Swapping side chains in a nanobody against a CheY-like receiver domain

The target is a Flavobacteriaceae CheY chemotaxis protein or CheY-like receiver domain: MTETTICIIDDDKIYQSLTKKMLLRFHENSNILQFMNGKEALEYFRSKIYQNEHLPRIVLLDINMPVMDGWEFLGKLEELETDFKSIKIHIVSSSIAIADMEKAKGNHNIASYITKPIRLDIIKNLFS

The starting nanobody, numbered sequentially along its chain, is: EVQLVESGGGLVQAGGSLRLSCVASGIDLSDSVLAWYRQPPGNERDWVATIFEEETLYADSVKGRFTVSRDNAKNTLYLQMNSLEPEDTATYYCWDDFKGIWGQGTLVTVSS

Computed backbone of the complex, before any changes:
Amino acid sequence: MTETTICIIDDDKIYQSLTKKMLLRFHENSNILQFMNGKEALEYFRSKIYQNEHLPRIVLLDINMPVMDGWEFLGKLEELETDFKSIKIHIVSSSIAIADMEKAKGNHNIASYITKPIRLDIIKNLFS
Amino acid sequence: EVQLVESGGGLVQAGGSLRLSCVASGIDLSDSVLAWYRQPPGNERDWVATIFEEETLYADSVKGRFTVSRDNAKNTLYLQMNSLEPEDTATYYCWDDFKGIWGQGTLVTVSS
Repeated sequence: MTETTICIIDDDKIYQSLTKKMLLRFHENSNILQFMNGKEALEYFRSKIYQNEHLPRIVLLDINMPVMDGWEFLGKLEELETDFKSIKIHIVSSSIAIADMEKAKGNHNIASYITKPIRLDIIKNLFS
Repeated sequence: EVQLVESGGGLVQAGGSLRLSCVASGIDLSDSVLAWYRQPPGNERDWVATIFEEETLYADSVKGRFTVSRDNAKNTLYLQMNSLEPEDTATYYCWDDFKGIWGQGTLVTVSS
């Protein structure tokens, strides 16, 4: 049985816990990686890419985070790897700013823009 | 048969408090993701608060003023709203995320 690795990048501890619990409810064998900011997440991805190791299949990426925000993380990740076909990156944000939504729409590496809080029907669709 | 019924809305002056209730029938609210949403007049429905197990999450606009809770024995979800502002005027809906069910809404009007 192949485990799916899902990465949650969000500085909100309660949101991290809630999202993990909801994900495991549907895919109890999923491997959940959690990072509190973009810098920690980028260090992980940089190491995996350098070592030619498996990357998470699904990334739930918050925009507004301290240290390194979600746009900065995505930009630096794109500098390391130009082909994200194995990774589904979803923006999950409380931001309803038109500029953020348009920026996500214009980036072909972003699978979707999800307004917080993430709902169960959205979680089900992450695995289809 | 299965329904969520909100109550407790009404007219209140700014700075006041209200407690909303959402009573479920035909379903069990325990072990579900429950939320409050609100729809200001002429606007889209906005998320307010979520409760799952022991964890609660709030929209920034209500953090510190609103408290979501539930009583599993009464199969009821609550929203305690304090320090109300005119911007809190809206129809408030409860939502059971696992069942995909909305309540009918209860109107809260905050006057200045």

All structures and binding outcomes here are computed predictions, with designs compared by a model's score for the interface.

Candidate 1. The first swap in the starting template is Thr56 to Leu, at a CDR2 position that only grazes the target's Ile14. It is predicted to be harmless, and the template stays as it is. Leucine makes the same faint contact, so its extra hydrophobic surface probably goes unused.

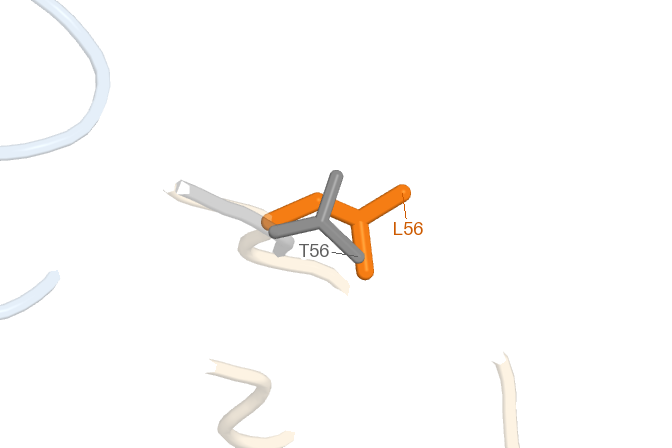
Thr56 to Leu, with the old side chain gray and the new one orange; target residues, blue in other close-ups, are too distant to draw. Each close-up shows one of several predicted models, with close polar atoms joined by dashes; the text follows the consensus of the predictions, so the two can differ.

Candidate 2. Ser32 to Asp in CDR1 comes with Phe98 to Asp in CDR3. Ser32 has no lasting contact, while Phe98 lies against the target's Arg25 and Leu120. The pair is superior by the score and becomes the template. Asp98 forms a salt bridge with Arg25 and still touches Leu120, whereas Asp32 finds no partner. Elsewhere, binder Val33 shifts from target Met22 to Leu120, and binder Tyr37 gains a hydrogen bond to target Arg119. The new charge pair is a plausible cause, though neither swap is tested alone.

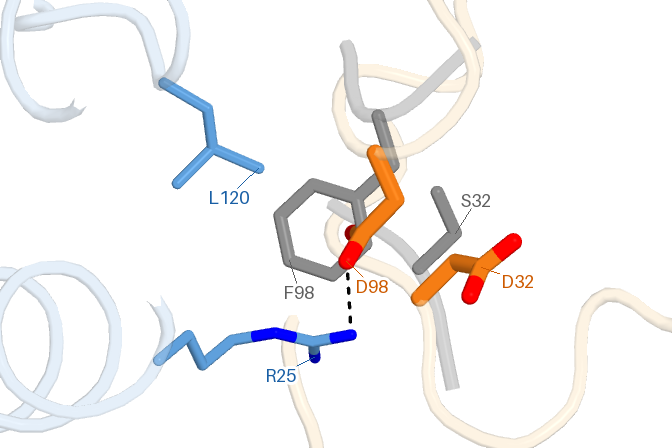
Phe98 to Asp and Ser32 to Asp, with target Arg25 and Leu120.

Candidate 3. This candidate combines Glu53 to Tyr, Glu55 to Met and Asp98 to Trp. On the target, Glu53 pairs with Lys21, Glu55 hydrogen-bonds to Ser17, and Asp98 meets Arg25 and Leu120. The set is predicted to be very harmful and is dropped. The model cannot place the binder reliably, so there are no new contacts to interpret. Removing acidic partners from both Lys21 and Arg25 may be responsible.

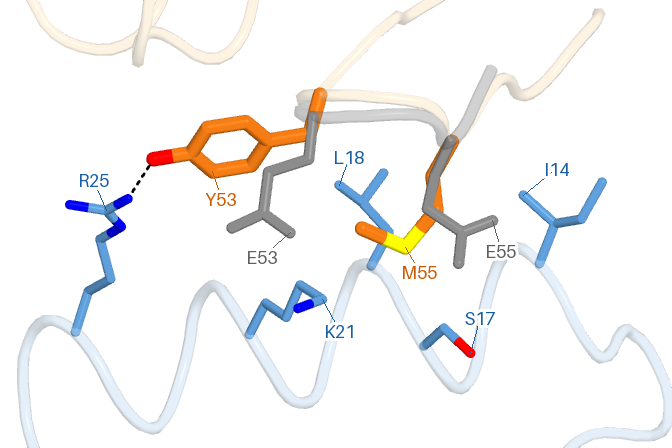
Glu55 to Met and Glu53 to Tyr, near target Ser17, Leu18, Lys21 and Arg25.

Candidate 4. The swaps are Phe52 to Lys, Glu53 to Gln and Trp95 to Leu. Phe52 rests on the target's Leu18, Lys21 and Arg25, Glu53 bridges to Lys21, and Trp95 brushes target Arg119. By the score the result is far inferior, and the template stands. No dependable binding arrangement emerges. Adding a positive charge and removing a negative one beside a basic helix is a likely problem, as is losing the aromatic rings.

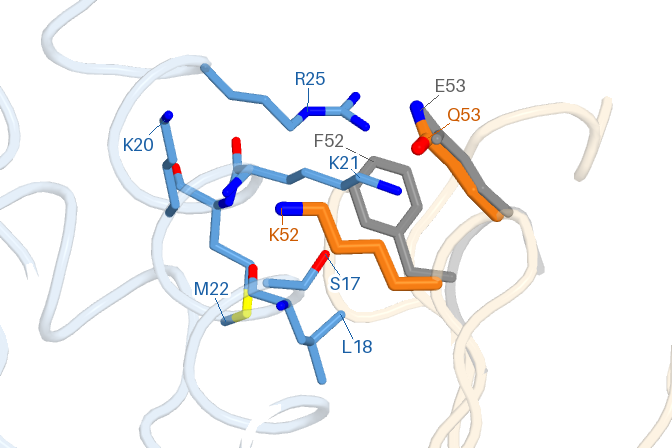
Phe52 to Lys and Glu53 to Gln, laid onto the template's pose beside target Leu18, Lys21, Met22 and Arg25.

Candidate 5. Thr50 to Leu joins Glu53 to Trp and Asp98 to Tyr. Thr50 lightly touches target Leu18, and the two acids pair with target Lys21 and Arg25, respectively. The prediction is strongly harmful, so none is kept. The binder's position is again uncertain. Bulky neutral side chains cannot replace salt bridges and may crowd the interface, but their separate effects are unknown.

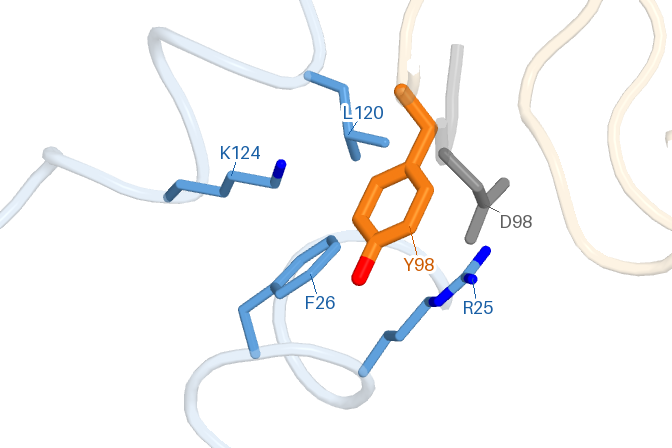
Asp98 to Tyr, with target Arg25, Phe26, Leu120 and Lys124.

Candidate 6. Asp97 to Gln changes a CDR3 residue that sits against the target's Arg119 and Leu120 and hydrogen-bonds to the Leu120 backbone. This swap alone is far inferior by the score and is discarded. The model finds no convincing placement. A bond to backbone demands precise geometry, which the short, charged aspartate probably supplies better than a longer, neutral glutamine.

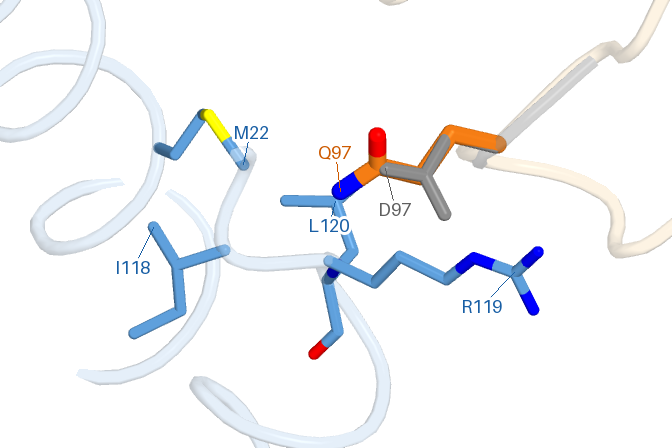
Asp97 to Gln, laid onto the template's pose near target Ile118, Arg119 and Leu120.

Candidate 7. Leu57 to Ala shortens a CDR2 side chain that contacts the target's Ile14, Tyr15 and Leu18. The swap is predicted to be helpful and enters the template. Alanine only skims Ile14 and Leu18, but binder Val33, Thr50 and Glu55 now settle against target Met22, Leu18 and Lys21, respectively. Less bulk here may let the surrounding surface sit closer to the helix.

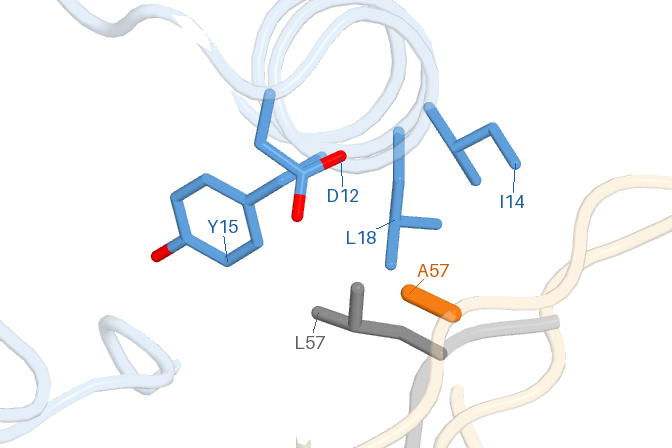
Leu57 to Ala, with target Asp12, Ile14, Tyr15 and Leu18.

Candidate 8. Asp28 to Lys and Leu29 to Val alter CDR1 residues with no steady hold on the target. Together they are predicted to be harmless, and the template is unchanged. Neither new residue engages the target, which may be why even a charge reversal matters little.

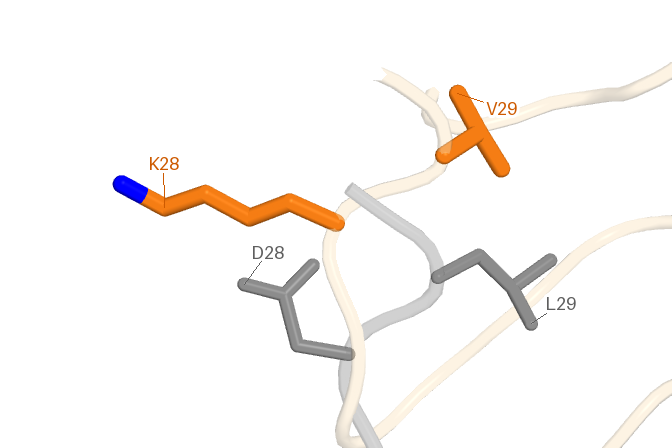
Asp28 to Lys and Leu29 to Val, with no target residue near enough to draw.

Candidate 9. Phe52 to Gln is paired with Trp95 to Ser. Phe52 spans the target's Leu18, Lys21, Met22 and Arg25, and Trp95 leans on target Arg119. This candidate is far inferior by the score and is set aside. Its placement is too uncertain to show contacts. Smaller polar residues probably cannot reproduce the broad packing of the rings, although the loss cannot be divided between them.

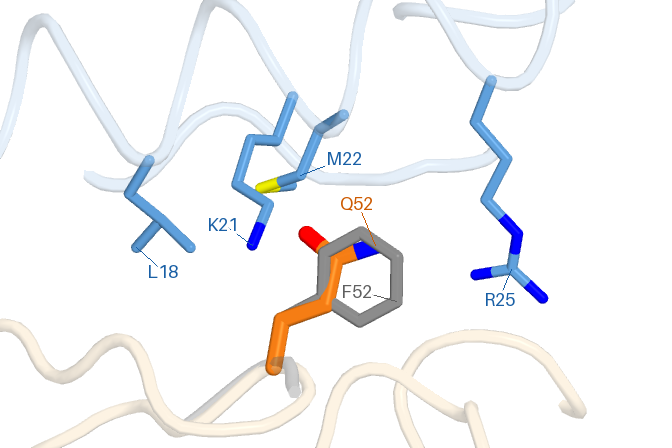
Phe52 to Gln, laid onto the template's pose with target Leu18, Lys21, Met22 and Arg25.

Candidate 10. Thr50 to Tyr replaces a CDR2 residue that now nestles against target Leu18. It is predicted to be very harmful, so threonine stays. The tyrosine contacts target Pro117 instead, and binder Val33 loses target Met22, although binder Glu55 gains a salt bridge to target Lys21. The ring is probably too large for the space beside Leu18.

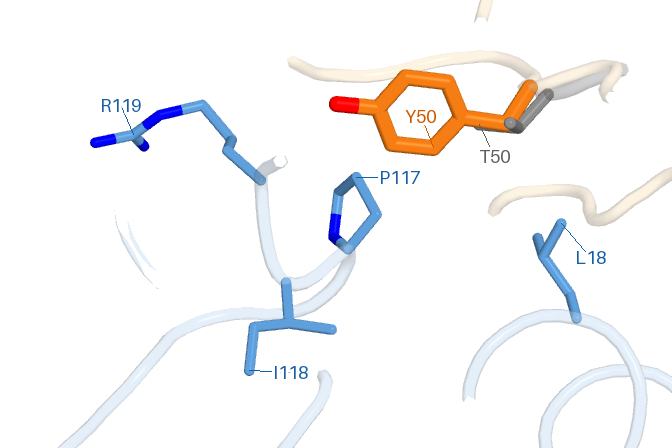
Thr50 to Tyr, with target Leu18, Pro117, Ile118 and Arg119.

Candidate 11. Asp28 to Lys returns with Glu54 to Asp and Glu55 to Val. Asp28 has no regular partner, Glu54 bridges to target Lys21, and Glu55 touches Lys21 while hydrogen-bonding to target Ser17. The combination is superior by the score, and all three swaps are carried forward. Asp54 keeps the bridge, Lys28 remains unengaged, and Val55 trades the hydrogen bond for packing against target Leu18 as well as Lys21. Valine plausibly suits the leucine and the lysine's hydrocarbon stem, but its contribution is not isolated.

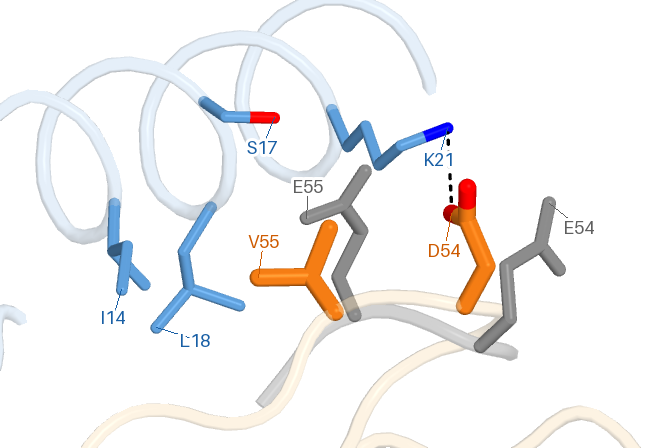
Glu55 to Val and Glu54 to Asp, with target Ile14, Ser17, Leu18 and Lys21.

Candidate 12. Leu29 to Val, Thr56 to Leu and Gly100 to Glu are made together. Of the old residues, only Thr56 reaches the target, grazing Ile14. The set is predicted to be harmless but brings no gain and is not kept. Leu56 still grazes Ile14, and Glu100 just reaches target Asp121, contacts that seem too slight to matter.

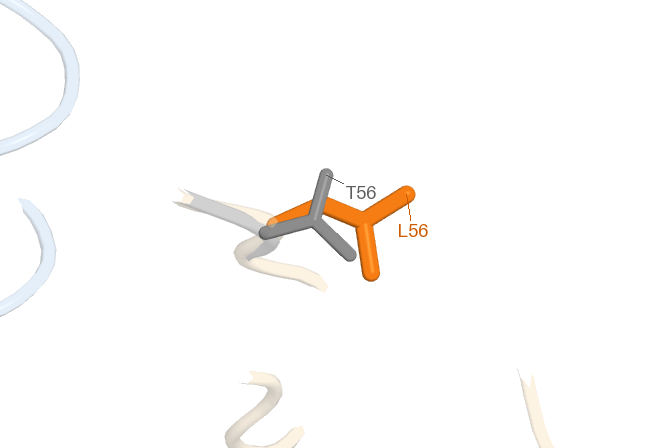
Thr56 to Leu, with no target residue within drawing range.

Candidate 13. Tyr58 to His changes a CDR2 residue that makes no consistent target contact. By the score it is level with the template, which is retained. Histidine also finds no partner, and a regained contact between binder Val33 and target Met22 brings no evident benefit.

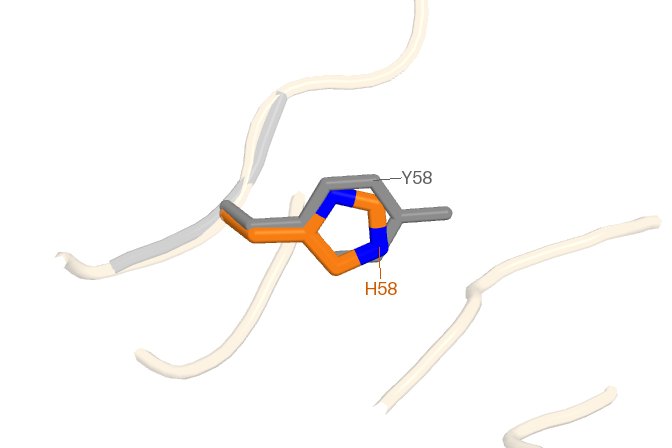
Tyr58 to His, with no target residue close enough to show.

Candidate 14. Asp31 to Asn accompanies Asp98 to Glu. Asp31 hydrogen-bonds through its backbone to target Arg25, while Asp98 bridges to that arginine and touches target Leu120. The pair is inferior by the score and is dropped. Both new residues preserve those contacts, but binder Trp95 loses its packing against target Arg119. The longer acid may shift CDR3, though this candidate cannot separate the swaps.

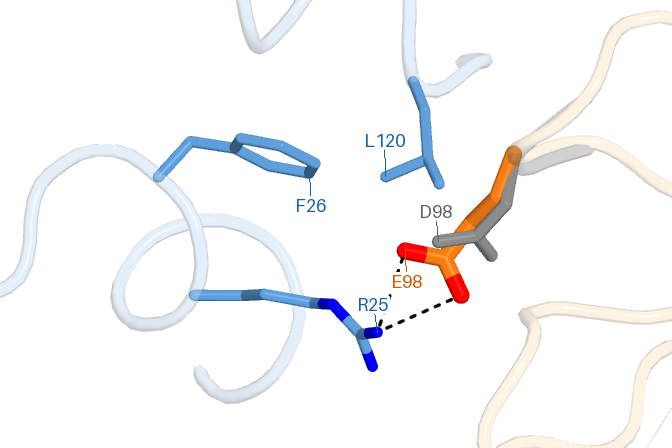
Asp98 to Glu, with target Arg25, Phe26 and Leu120.

Candidate 15. The swaps are Thr56 to Arg and Asp97 to Ser. Thr56 skims target Ile14, and Asp97 contacts target Arg119 and Leu120, bonding to the latter's backbone. They are predicted to be very harmful, and the template holds. Arg56 still skims Ile14, but Ser97 keeps only the packing with Leu120, and binder Tyr37 and Trp95 both lose their hold on Arg119. Together with candidate 6, this suggests that Asp97 helps seat the binder on this target loop.

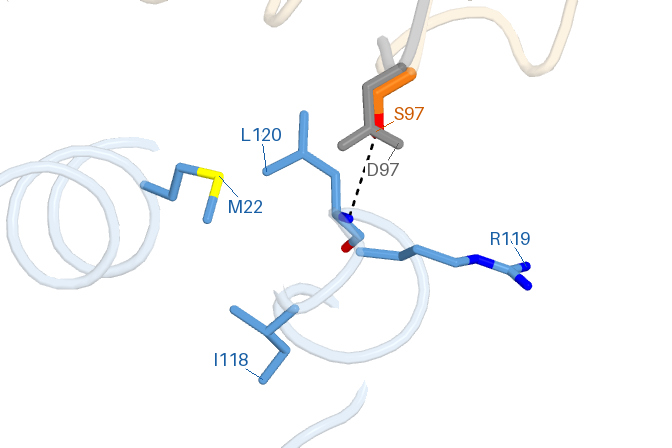
Asp97 to Ser, with target Met22, Ile118, Arg119 and Leu120.

Candidate 16. Lys99 to Ser and Gly100 to Glu alter CDR3 residues that have no stable target contact. The result is far inferior by the score and is not adopted. No reliable complex is predicted, and the template's contacts do not explain why. Glu100 is tolerated in candidate 12, so suspicion falls on the loss of Lys99 or on the combination, perhaps through loop shape or charge.

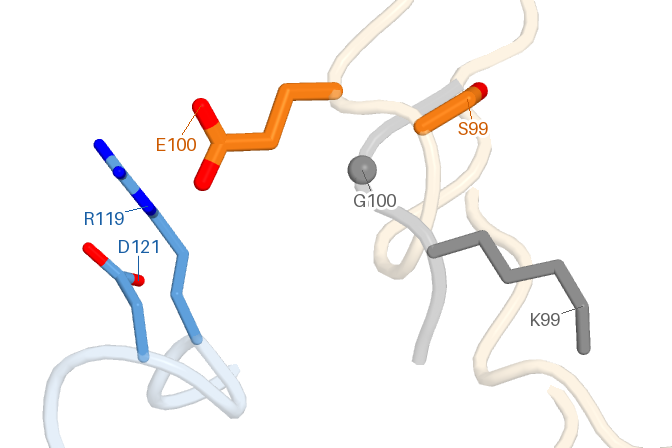
Gly100 to Glu and Lys99 to Ser, with target Arg119 and Asp121.

Candidate 17. Asp98 to Glu is now made alone, lengthening the acid that meets target Arg25 and Leu120. It is predicted to be harmful, and aspartate remains. Both the salt bridge and the packing survive, so the contacts offer no clear explanation. The extra methylene may add flexibility or strain the geometry, and this swap could account for the decline in candidate 14.

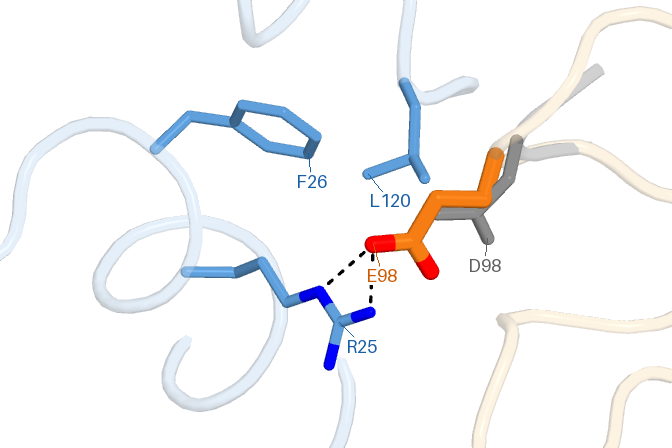
Asp98 to Glu, beside target Arg25, Phe26 and Leu120.

Candidate 18. Thr56 to Tyr puts a ring where threonine brushes target Ile14. The candidate is neither superior nor inferior by the score, leaving the template in place. Tyrosine makes the same marginal contact, consistent with a position on the rim of the interface.

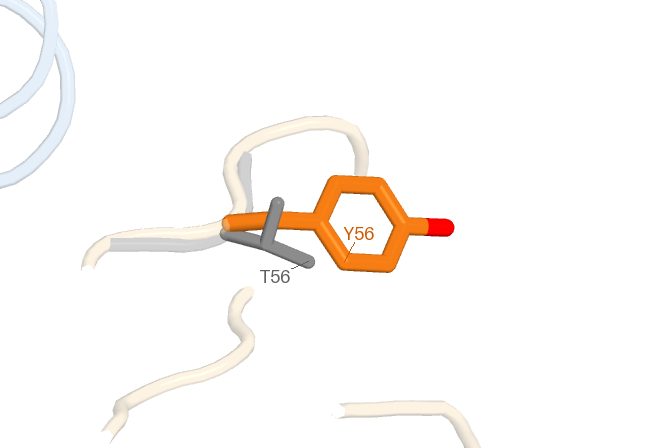
Thr56 to Tyr, with no target residue near enough to appear.

Candidate 19. Asp98 to Leu puts a hydrophobic side chain of similar shape at the position contacting target Arg25 and Leu120. The swap is inferior by the score and is not kept. Leucine lies against target Phe26 and Leu120, but the salt bridge is gone. The added nonpolar contact apparently does not repay that loss.

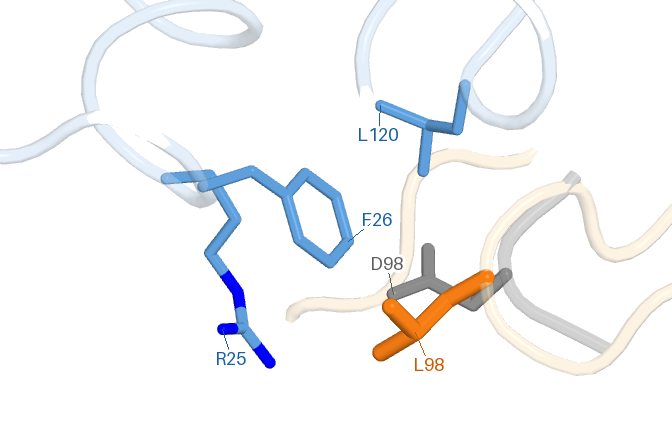
Asp98 to Leu, with target Arg25, Phe26 and Leu120.

The best design overall is candidate 11: EVQLVESGGGLVQAGGSLRLSCVASGIKLSDDVLAWYRQPPGNERDWVATIFEDVTAYADSVKGRFTVSRDNAKNTLYLQMNSLEPEDTATYYCWDDDKGIWGQGTLVTVSS

It carries Asp28 to Lys, Ser32 to Asp, Glu54 to Asp, Glu55 to Val, Leu57 to Ala and Phe98 to Asp. It is far superior to the starting nanobody by the score, and its interface is predicted with moderate confidence.

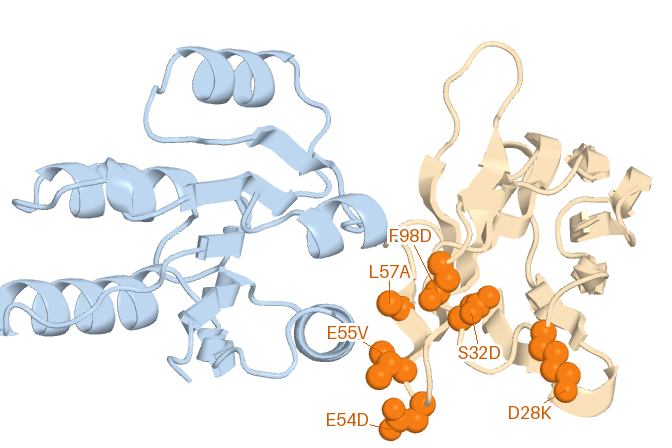
The final complex, with the target pale blue, the binder pale orange and side chains that differ from the start as orange spheres.

Along the target helix bearing Leu18, Lys21, Met22 and Arg25, the predictions favor a binder with a hydrophobic center flanked by acids. The binder's aromatic Phe52 spans these residues, with compact Thr50 and Val55 against Leu18 and a small alanine at position 57. Binder Glu53 and Asp54 pair with Lys21, and Asp98 pairs with Arg25, where aspartate is preferred to glutamate or leucine. Support for positions 52 to 55 comes only from combined swaps.

At the target's Pro117 to Leu120 stretch, the predictions favor keeping binder Asp97 with its bond to the Leu120 backbone. Aromatic binder residues complete this site, with Tyr37, Trp95 and Trp102 at Arg119 and Trp47 at Pro117. Elsewhere, framework Lys63 pairs with target Asp12. Binder positions 28, 29, 56 and 58 appear tolerant but show no gain of their own. The predictions argue against a large ring at position 50, replacing Asp97, stripping away the aromatics at 52 and 95, exchanging the acids at 53 and 98 for bulky neutral residues, or removing Lys99 while adding an acid beside it.